Side-chain edits in a nanobody against a RelE/StbE family toxin

The starting design is a 116-residue nanobody (VHH) with no reliably predicted position on its target, a RelE/StbE family addiction module toxin from Pseudomonadota. All structures and binding effects described here are computed, not measured in a laboratory.

Target sequence: MLVIEWTVHALTDVDNIIDFIFDDNPNAAFEMDLLIHDSVQHLAALPYIGRKGRVENTREYVIHPNYLIIYEIALNHLRILSVLHVRKEYP

Starting design: QLQLVESGGGLVQAGGSLRLSCTASGSTRRVGWFRQGPGKEREFVAVINVLLGKTYYVDSVKGRFTISRDNAKNTLYLQMNSLKSEDTAVYYCAAVAVEDYSELYWGKGTRVTVSS

Computed backbone of the complex, before any changes:
């Protein structure tokens, strides 16, 4: 399994998503938090299951109908770059 | 690995108060309390986002429970006032760590029993 490295940007994305969900449904926020963690562990084991991203050397992995992870594979680690709503424009 | 150790549970009469503590072995981004009553599923109680300072509570405890944190000791508190029999549960501390990877970590729990 690759070593997981979270960028500050990606951690901020997670905090904002989870806090947004907490305002309406704390149980759903907890479930999303778990899903994000489980998805990143799955990616560390199978890093090429995501599709190529819009930015060179990045990949996307859809974790939920509404959310995806943007990441890169660098040496022996999986670097998590962003967690985004699937309809959000990027870069 | 982040380790979480809860304490402060016990037997208390309805209307009474208890203060739960959870000491973390490292820095946390989000830390909170969940509980599981007899024959019930685990439910969210309260959480604090460490960086933003925002707190959230399940409706059934609003106005009775207060979550707070001592940064210097990496310790989370839950002040539980006006306890009711339906608050009887095992209370679990749960946290997301700060370091290079984010996992949801759980303590082993502390039992709270509220008697009539």
């Amino acid at each position: 399994m690759l070593v997981i490295e979270w960028t500050v940007h990606a951690l901020t994305d997670v905090d904002n998503i989870i806090d947004f969900i907490f305002d309406d449904n704390p149980n759903a926020a907890f479930e999303m938090d778990l899903l994000i963690h489980d998805s990143v562990q799955h990616l560390a084991a199978l890093p090429y299951i995501g599709r190529k991203g819009r930015v060179e050397n990045t990949r996307e992995y859809v974790i939920h109908p509404n959310y995806l992870i943007i990441y890169e594979i660098a040496l022996n680690h999986l670097r998590i770059l962003s967690v985004l709503h699937v309809r959000k424009e990027y870069p | 690995q982040l380790q979480l150790v809860e304490s402060g549970g016990g037997l208390v009469q309805a209307g009474g108060s208890l203060r739960l503590s959870c000491t973390a072995s490292g820095s946390t981004r989000r830390v909170g309390w969940f509980r599981q009553g007899p024959g019930k599923e685990r439910e969210f109680v309260a959480v604090i986002n460490v960086l933003l300072g925002k707190t959230y509570y399940v409706d059934s405890v609003k106005g009775r429970f207060t979550i707070s944190r001592d940064n210097a000791k990496n310790t989370l508190y839950l002040q539980m006032n006006s306890l009711k029999s339906e608050d009887t549960a095992v209370y679990y501390c749960a946290a997301v760590a700060v370091e290079d990877y984010s996992e949801l970590y759980w303590g082993k729990g502390t039992r709270v029993t509220v008697s009539s």

Residues are numbered sequentially along each chain, not by an antibody scheme. Each candidate is one nanobody edit, made on the best design so far and compared with it. An edit is carried forward only if it ranks higher.

The first candidate is V47W, at a framework valine whose contacts are unknown while the pose is unsettled. The ranking is essentially unchanged. The nanobody still has no clear placement with tryptophan, so this says little about what the position prefers.

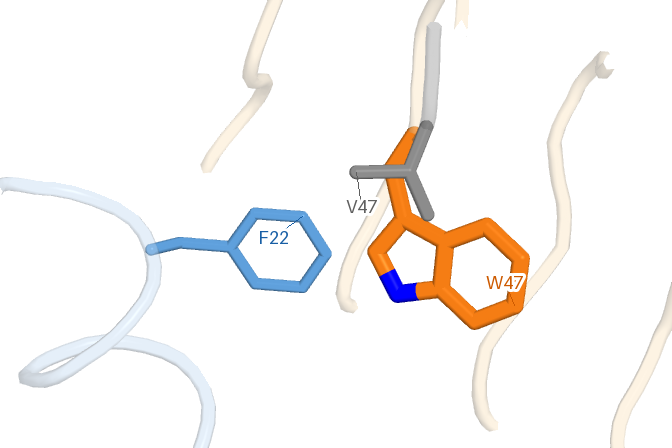
V47W near target Phe22, with the old side chain gray, the new one orange and target residues blue. Throughout, dashed lines are the polar contacts of just the one model drawn; the text counts only contacts that most of the models share.

V96L lengthens another valine with no assignable contacts, at the base of CDR3. The candidate ranks higher, and Leu96 is kept. The nanobody now settles on a helical face of the toxin, with Leu96 against target Phe30, Asp33 and Leu34. The extra reach probably lets it engage this partly hydrophobic patch.

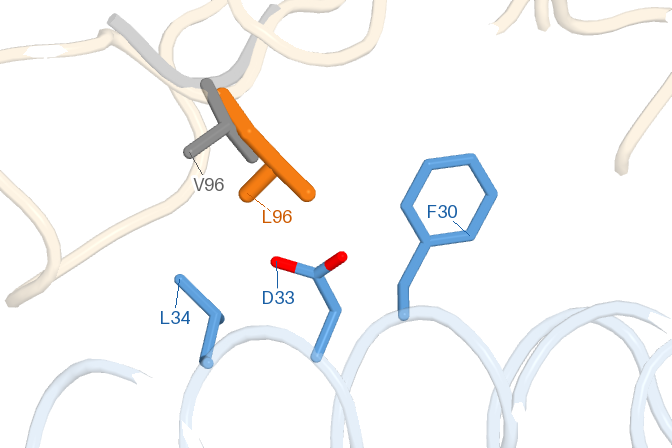
V96L with the two binders superimposed, beside target Phe30, Asp33 and Leu34.

In this pose Val47 rests against target Phe22 and Phe30, and V47Y offers them an aromatic partner. It ranks lower. The placement becomes uncertain again, perhaps because tyrosine needs more room than those rings leave.

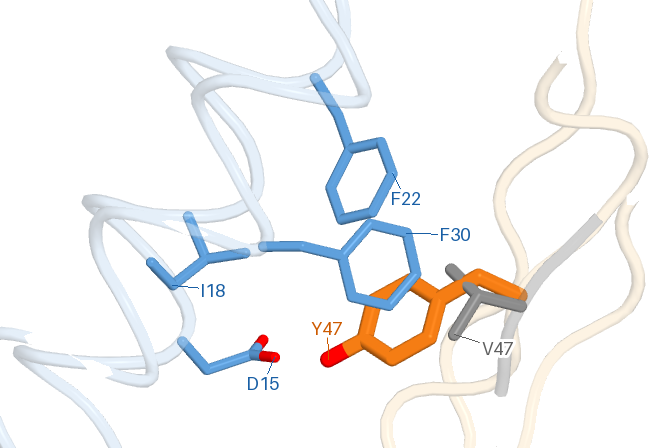
V47Y overlaid on the earlier pose, with target Asp15, Ile18, Phe22 and Phe30.

V47L presents a longer aliphatic side chain to the same phenylalanines. The predicted loss is large, and no dependable pose remains. Leucine is also hydrophobic, so the trouble is more likely its shape.

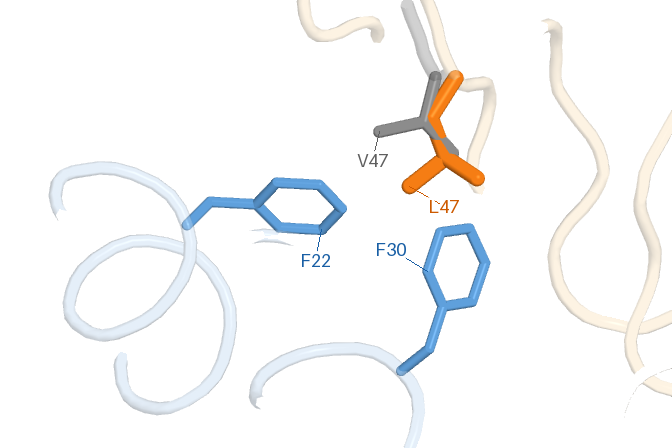
V47L beside target Phe22 and Phe30.

R30M replaces an arginine that forms salt bridges with target Asp15 and Asp33 and lies against target Ile18. This candidate is predicted to bind more weakly. It cannot be placed reliably, which suggests that a long, neutral chain is not enough between these aspartates.

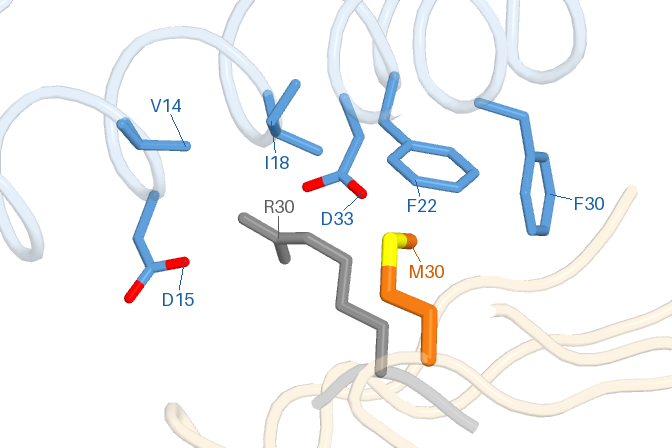
R30M among target Asp15, Ile18, Phe22 and Asp33.

Next door, R29Y changes an arginine that pairs with target Asp33 and both hydrogen-bonds to and leans on target His37. It ranks far lower, with an unresolved pose. Tyrosine could in principle stack on histidine, but it cannot supply the salt bridge, which may be what matters.

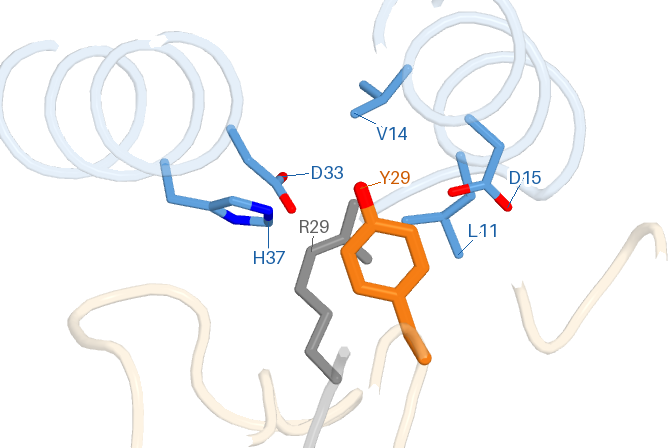
R29Y with target Leu11, Asp15, Asp33 and His37.

Nanobody Tyr56 touches target Asp19 and Phe22 and donates a hydrogen bond to that aspartate. With Y56I the design ranks about the same, so tyrosine stays. Isoleucine keeps the packing without the hydrogen bond, implying that the bond contributes little.

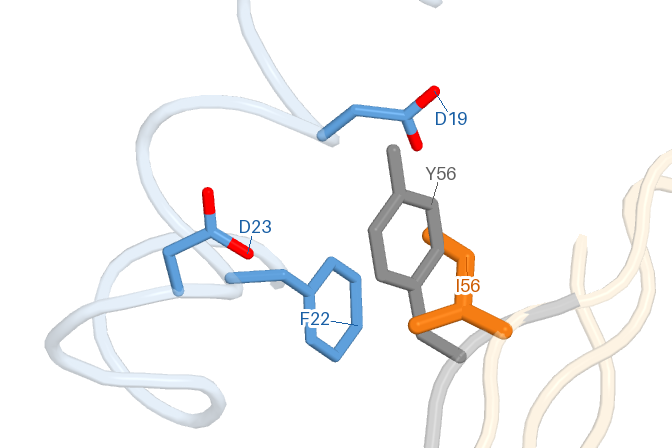
Y56I beside target Asp19, Phe22 and Asp23.

L51W enlarges a CDR2 leucine that sits against target Leu11. The result is a predicted loss. Trp51 only grazes target Val8, Thr12 and Asp15, and the nanobody shifts. Its Arg29 gains a salt bridge to target Asp15, its Tyr56 a hydrogen bond to the backbone of target Asp19, and its Tyr101 a contact with target Trp6. In exchange, its Arg29 and Leu96 stop packing against target His37 and Leu34 respectively, and its Asn49 loses a hydrogen bond to target Asp15. The bulky ring seems to force a poorer overall fit.

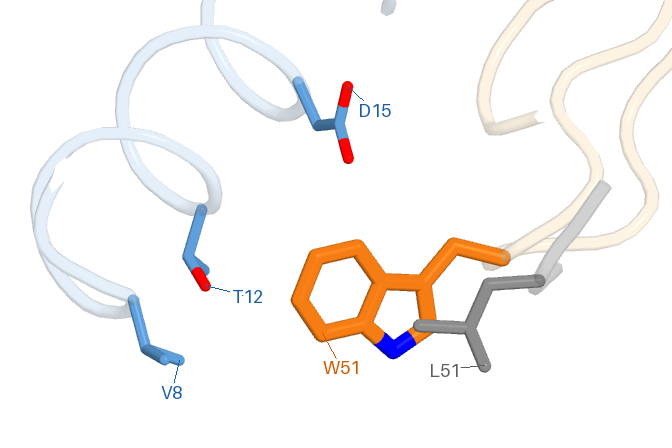
L51W with the two binders superimposed, near target Val8, Thr12 and Asp15.

L52T puts a small polar residue where leucine contacts target Asp15. Predicted binding is much weaker. With no trustworthy pose, there are no contacts to explain why.

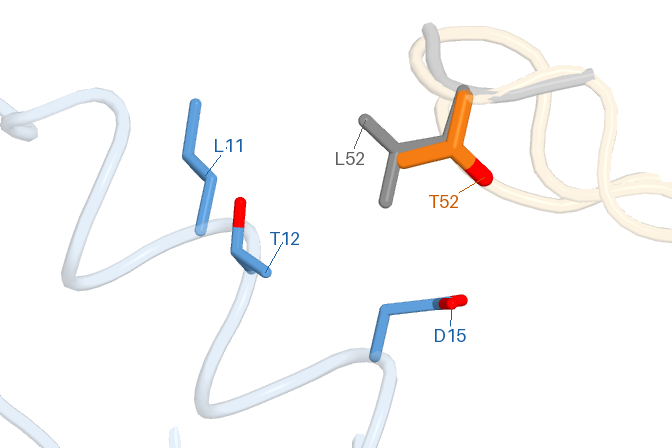
L52T overlaid on the earlier pose, with target Leu11, Thr12 and Asp15.

L51R swaps the leucine touching target Leu11 for a long, positive side chain. It is predicted to bind more tightly and joins the best design so far. Arg51 still meets target Leu11 and adds a salt bridge to target Asp15, although nanobody Tyr56 loses its hydrogen bond to target Asp19. Arginine likely suits this spot because its flexible stem preserves the packing while its tip reaches the acid.

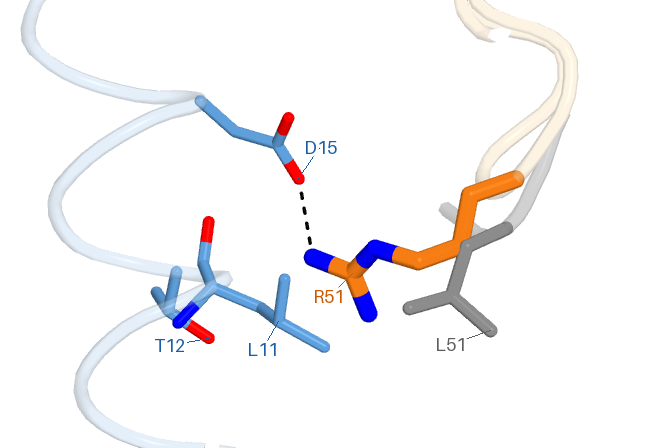
L51R beside target Leu11, Thr12 and Asp15.

Nanobody Arg30 now bridges to target Asp15, Asp19 and Asp33 while lying along target Ile18 and Phe22. Replacing it through R30Y ranks lower. Tyr30 retains the hydrophobic contacts but not the salt bridges, and nanobody Arg51 slips off target Leu11. Packing alone apparently cannot make up for the charge.

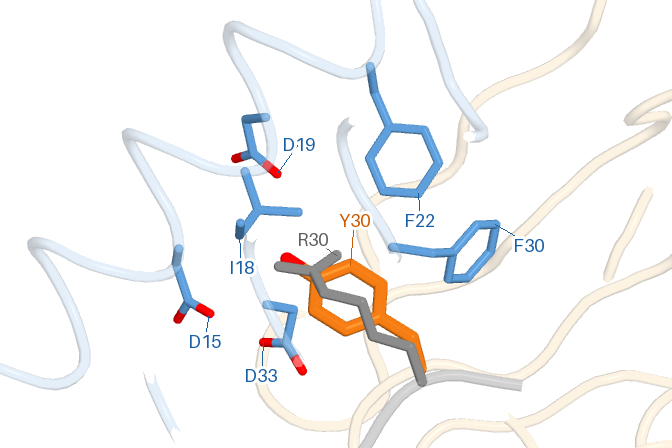
R30Y among target Asp15, Ile18, Asp19, Phe22 and Asp33.

V47I adds just one carbon to the valine against target Phe22 and Phe30. The edit brings a predicted loss. Isoleucine touches the same rings, so the contacts do not explain it. A tight space would fit the losses with tyrosine and leucine too, while tryptophan was tested only before there was a pose to disturb.

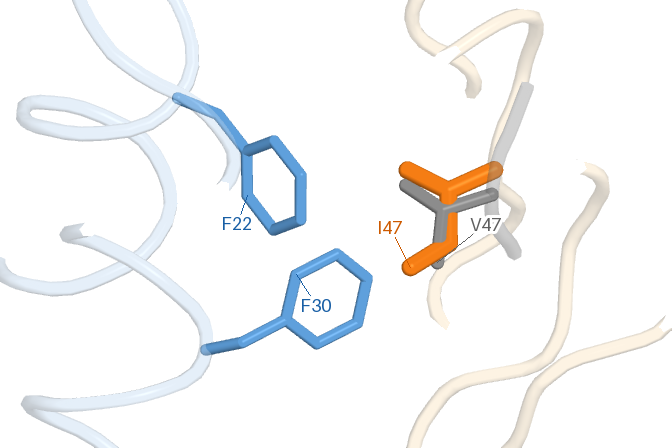
V47I beside target Phe22 and Phe30.

R30N puts a short amide in place of the arginine spanning the target's aspartates, Ile18 and Phe22. The candidate ranks far lower and has no well-defined placement. Asparagine lacks both the charge and the nonpolar bulk, which may be why it costs more than methionine or tyrosine.

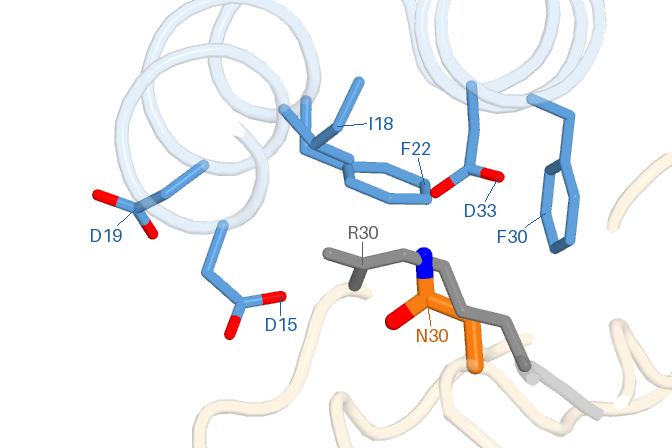
R30N among target Asp15, Ile18, Asp19, Phe22 and Asp33.

In CDR3, Y101P removes a tyrosine that covers target His37, Asp38 and Gln41 and hydrogen-bonds to that glutamine. This is a predicted gain, and it is carried forward. Pro101 stays against target His37 and Gln41 without the hydrogen bond, while nanobody Ser102 takes over the contact with target Asp38. Proline may stiffen the loop in a shape that matches the helix.

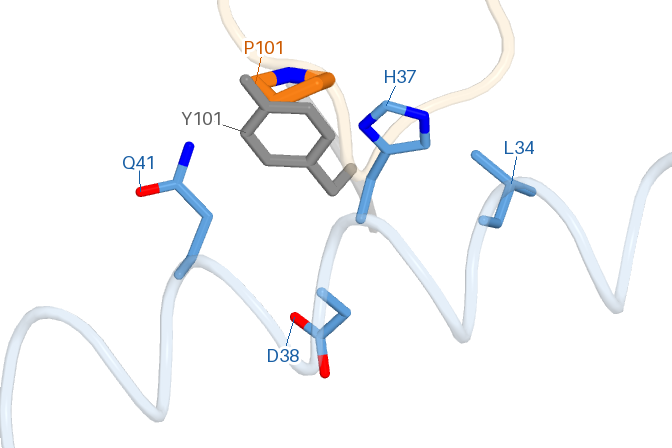
Y101P near target Leu34, His37, Asp38 and Gln41.

P101E exchanges that proline, seated on target His37 and Gln41, for a flexible acid. The design is predicted to bind more weakly. Glu101 touches only target His37. A looser loop could be responsible, as could negative charge in the vicinity of target Asp38.

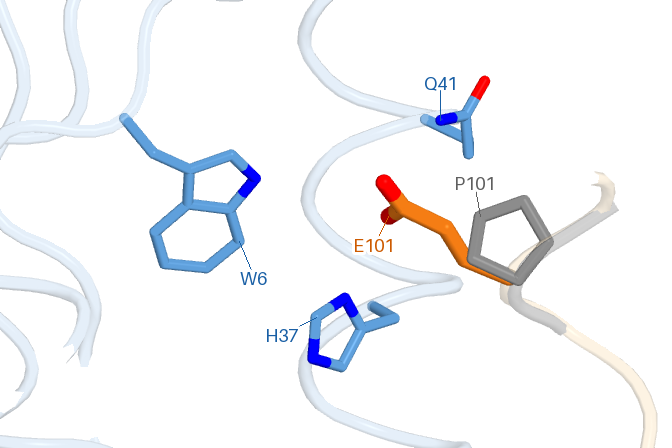
P101E near target Trp6, His37 and Gln41.

L52D places an acid where leucine meets target Asp15. It ranks higher and is kept. Asp52 sits close to the like charges of target Asp15 and Asp19, and nanobody Arg30 loses its salt bridge to target Asp33. Both changes look unfavorable, so the contacts leave this gain unexplained, and the threonine result argues against a simple preference for small polar residues.

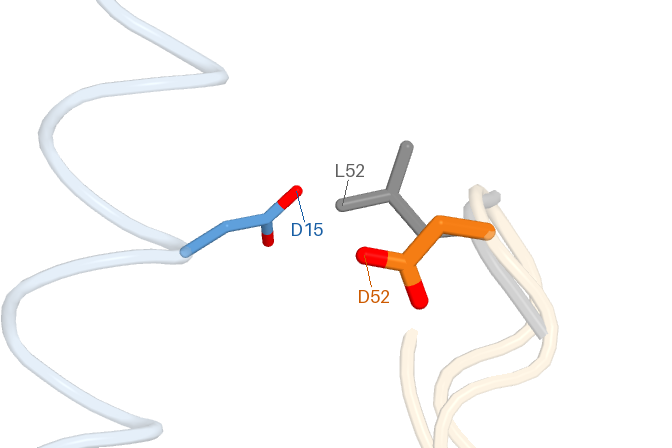
L52D beside target Asp15.

R30K keeps the positive charge where arginine now pairs with target Asp15 and Asp19 and rests on target Ile18 and Phe22. A large predicted loss follows. Lys30 gives up those contacts for a salt bridge to target Asp33, and nanobody Asp52 is no longer near target Asp19. The position seems to need arginine's broad, flat guanidinium group as well as its charge.

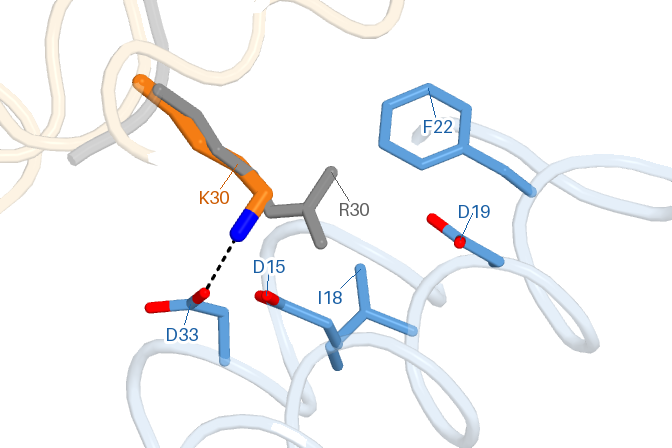
R30K among target Asp15, Ile18, Asp19, Phe22 and Asp33.

L104W enlarges a leucine in contact with target Phe30. The candidate ranks lower. Trp104 still touches that ring, but nanobody Leu96 no longer does. Nanobody Arg30 trades target Asp19 and Phe22 for a salt bridge to target Asp33, and nanobody Tyr56 regains its hydrogen bond to target Asp19. The indole probably crowds the packing around target Phe30, with effects that spread across the interface.

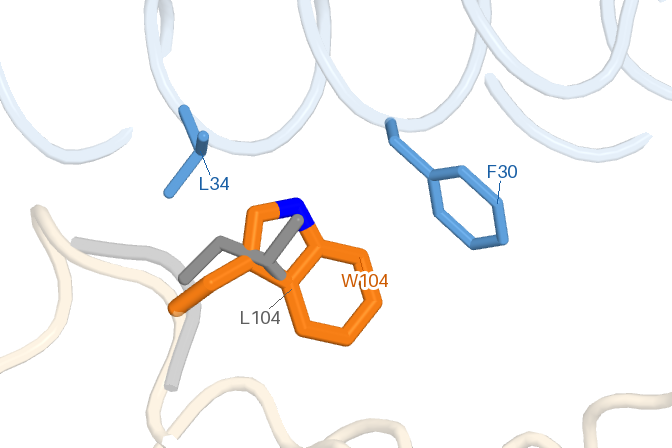
L104W beside target Phe30 and Leu34.

The best design overall is V96L+L51R+Y101P+L52D. It ranks far higher than the start, and its interface is predicted with confidence.

Final design: QLQLVESGGGLVQAGGSLRLSCTASGSTRRVGWFRQGPGKEREFVAVINVRDGKTYYVDSVKGRFTISRDNAKNTLYLQMNSLKSEDTAVYYCAALAVEDPSELYWGKGTRVTVSS

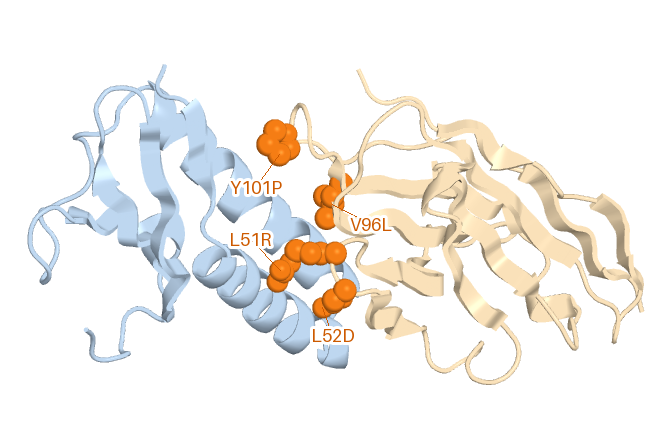
The final complex, with the target pale blue, the nanobody pale orange and side chains that differ from the start as orange spheres.

The predictions favor a binder that meets the acidic residues of this helical face with positive side chains. Nanobody Arg29 pairs with target Asp33, Arg30 with target Asp15 and Asp19, and Arg51 with target Asp15 while also touching target Leu11 and hydrogen-bonding to target Thr12. Nanobody Asn49 and Lys54 add polar contacts to target Asp15 and Asp19 respectively, though neither was varied. Aspartate at binder position 52 is a favored but unexplained exception.

Around target Phe22, Phe30 and Leu34, the predictions favor closely sized aliphatic residues: Val47, Leu96 and Leu104 on the binder, alongside its untested Phe34 and Phe44. Proline is preferred at binder position 101, while position 56 accepts tyrosine or isoleucine. The binder edits to avoid are tyrosine in place of Arg29, any tested replacement of Arg30 including lysine, extra bulk at 47 or 104, tryptophan at 51, threonine at 52 and glutamate at 101.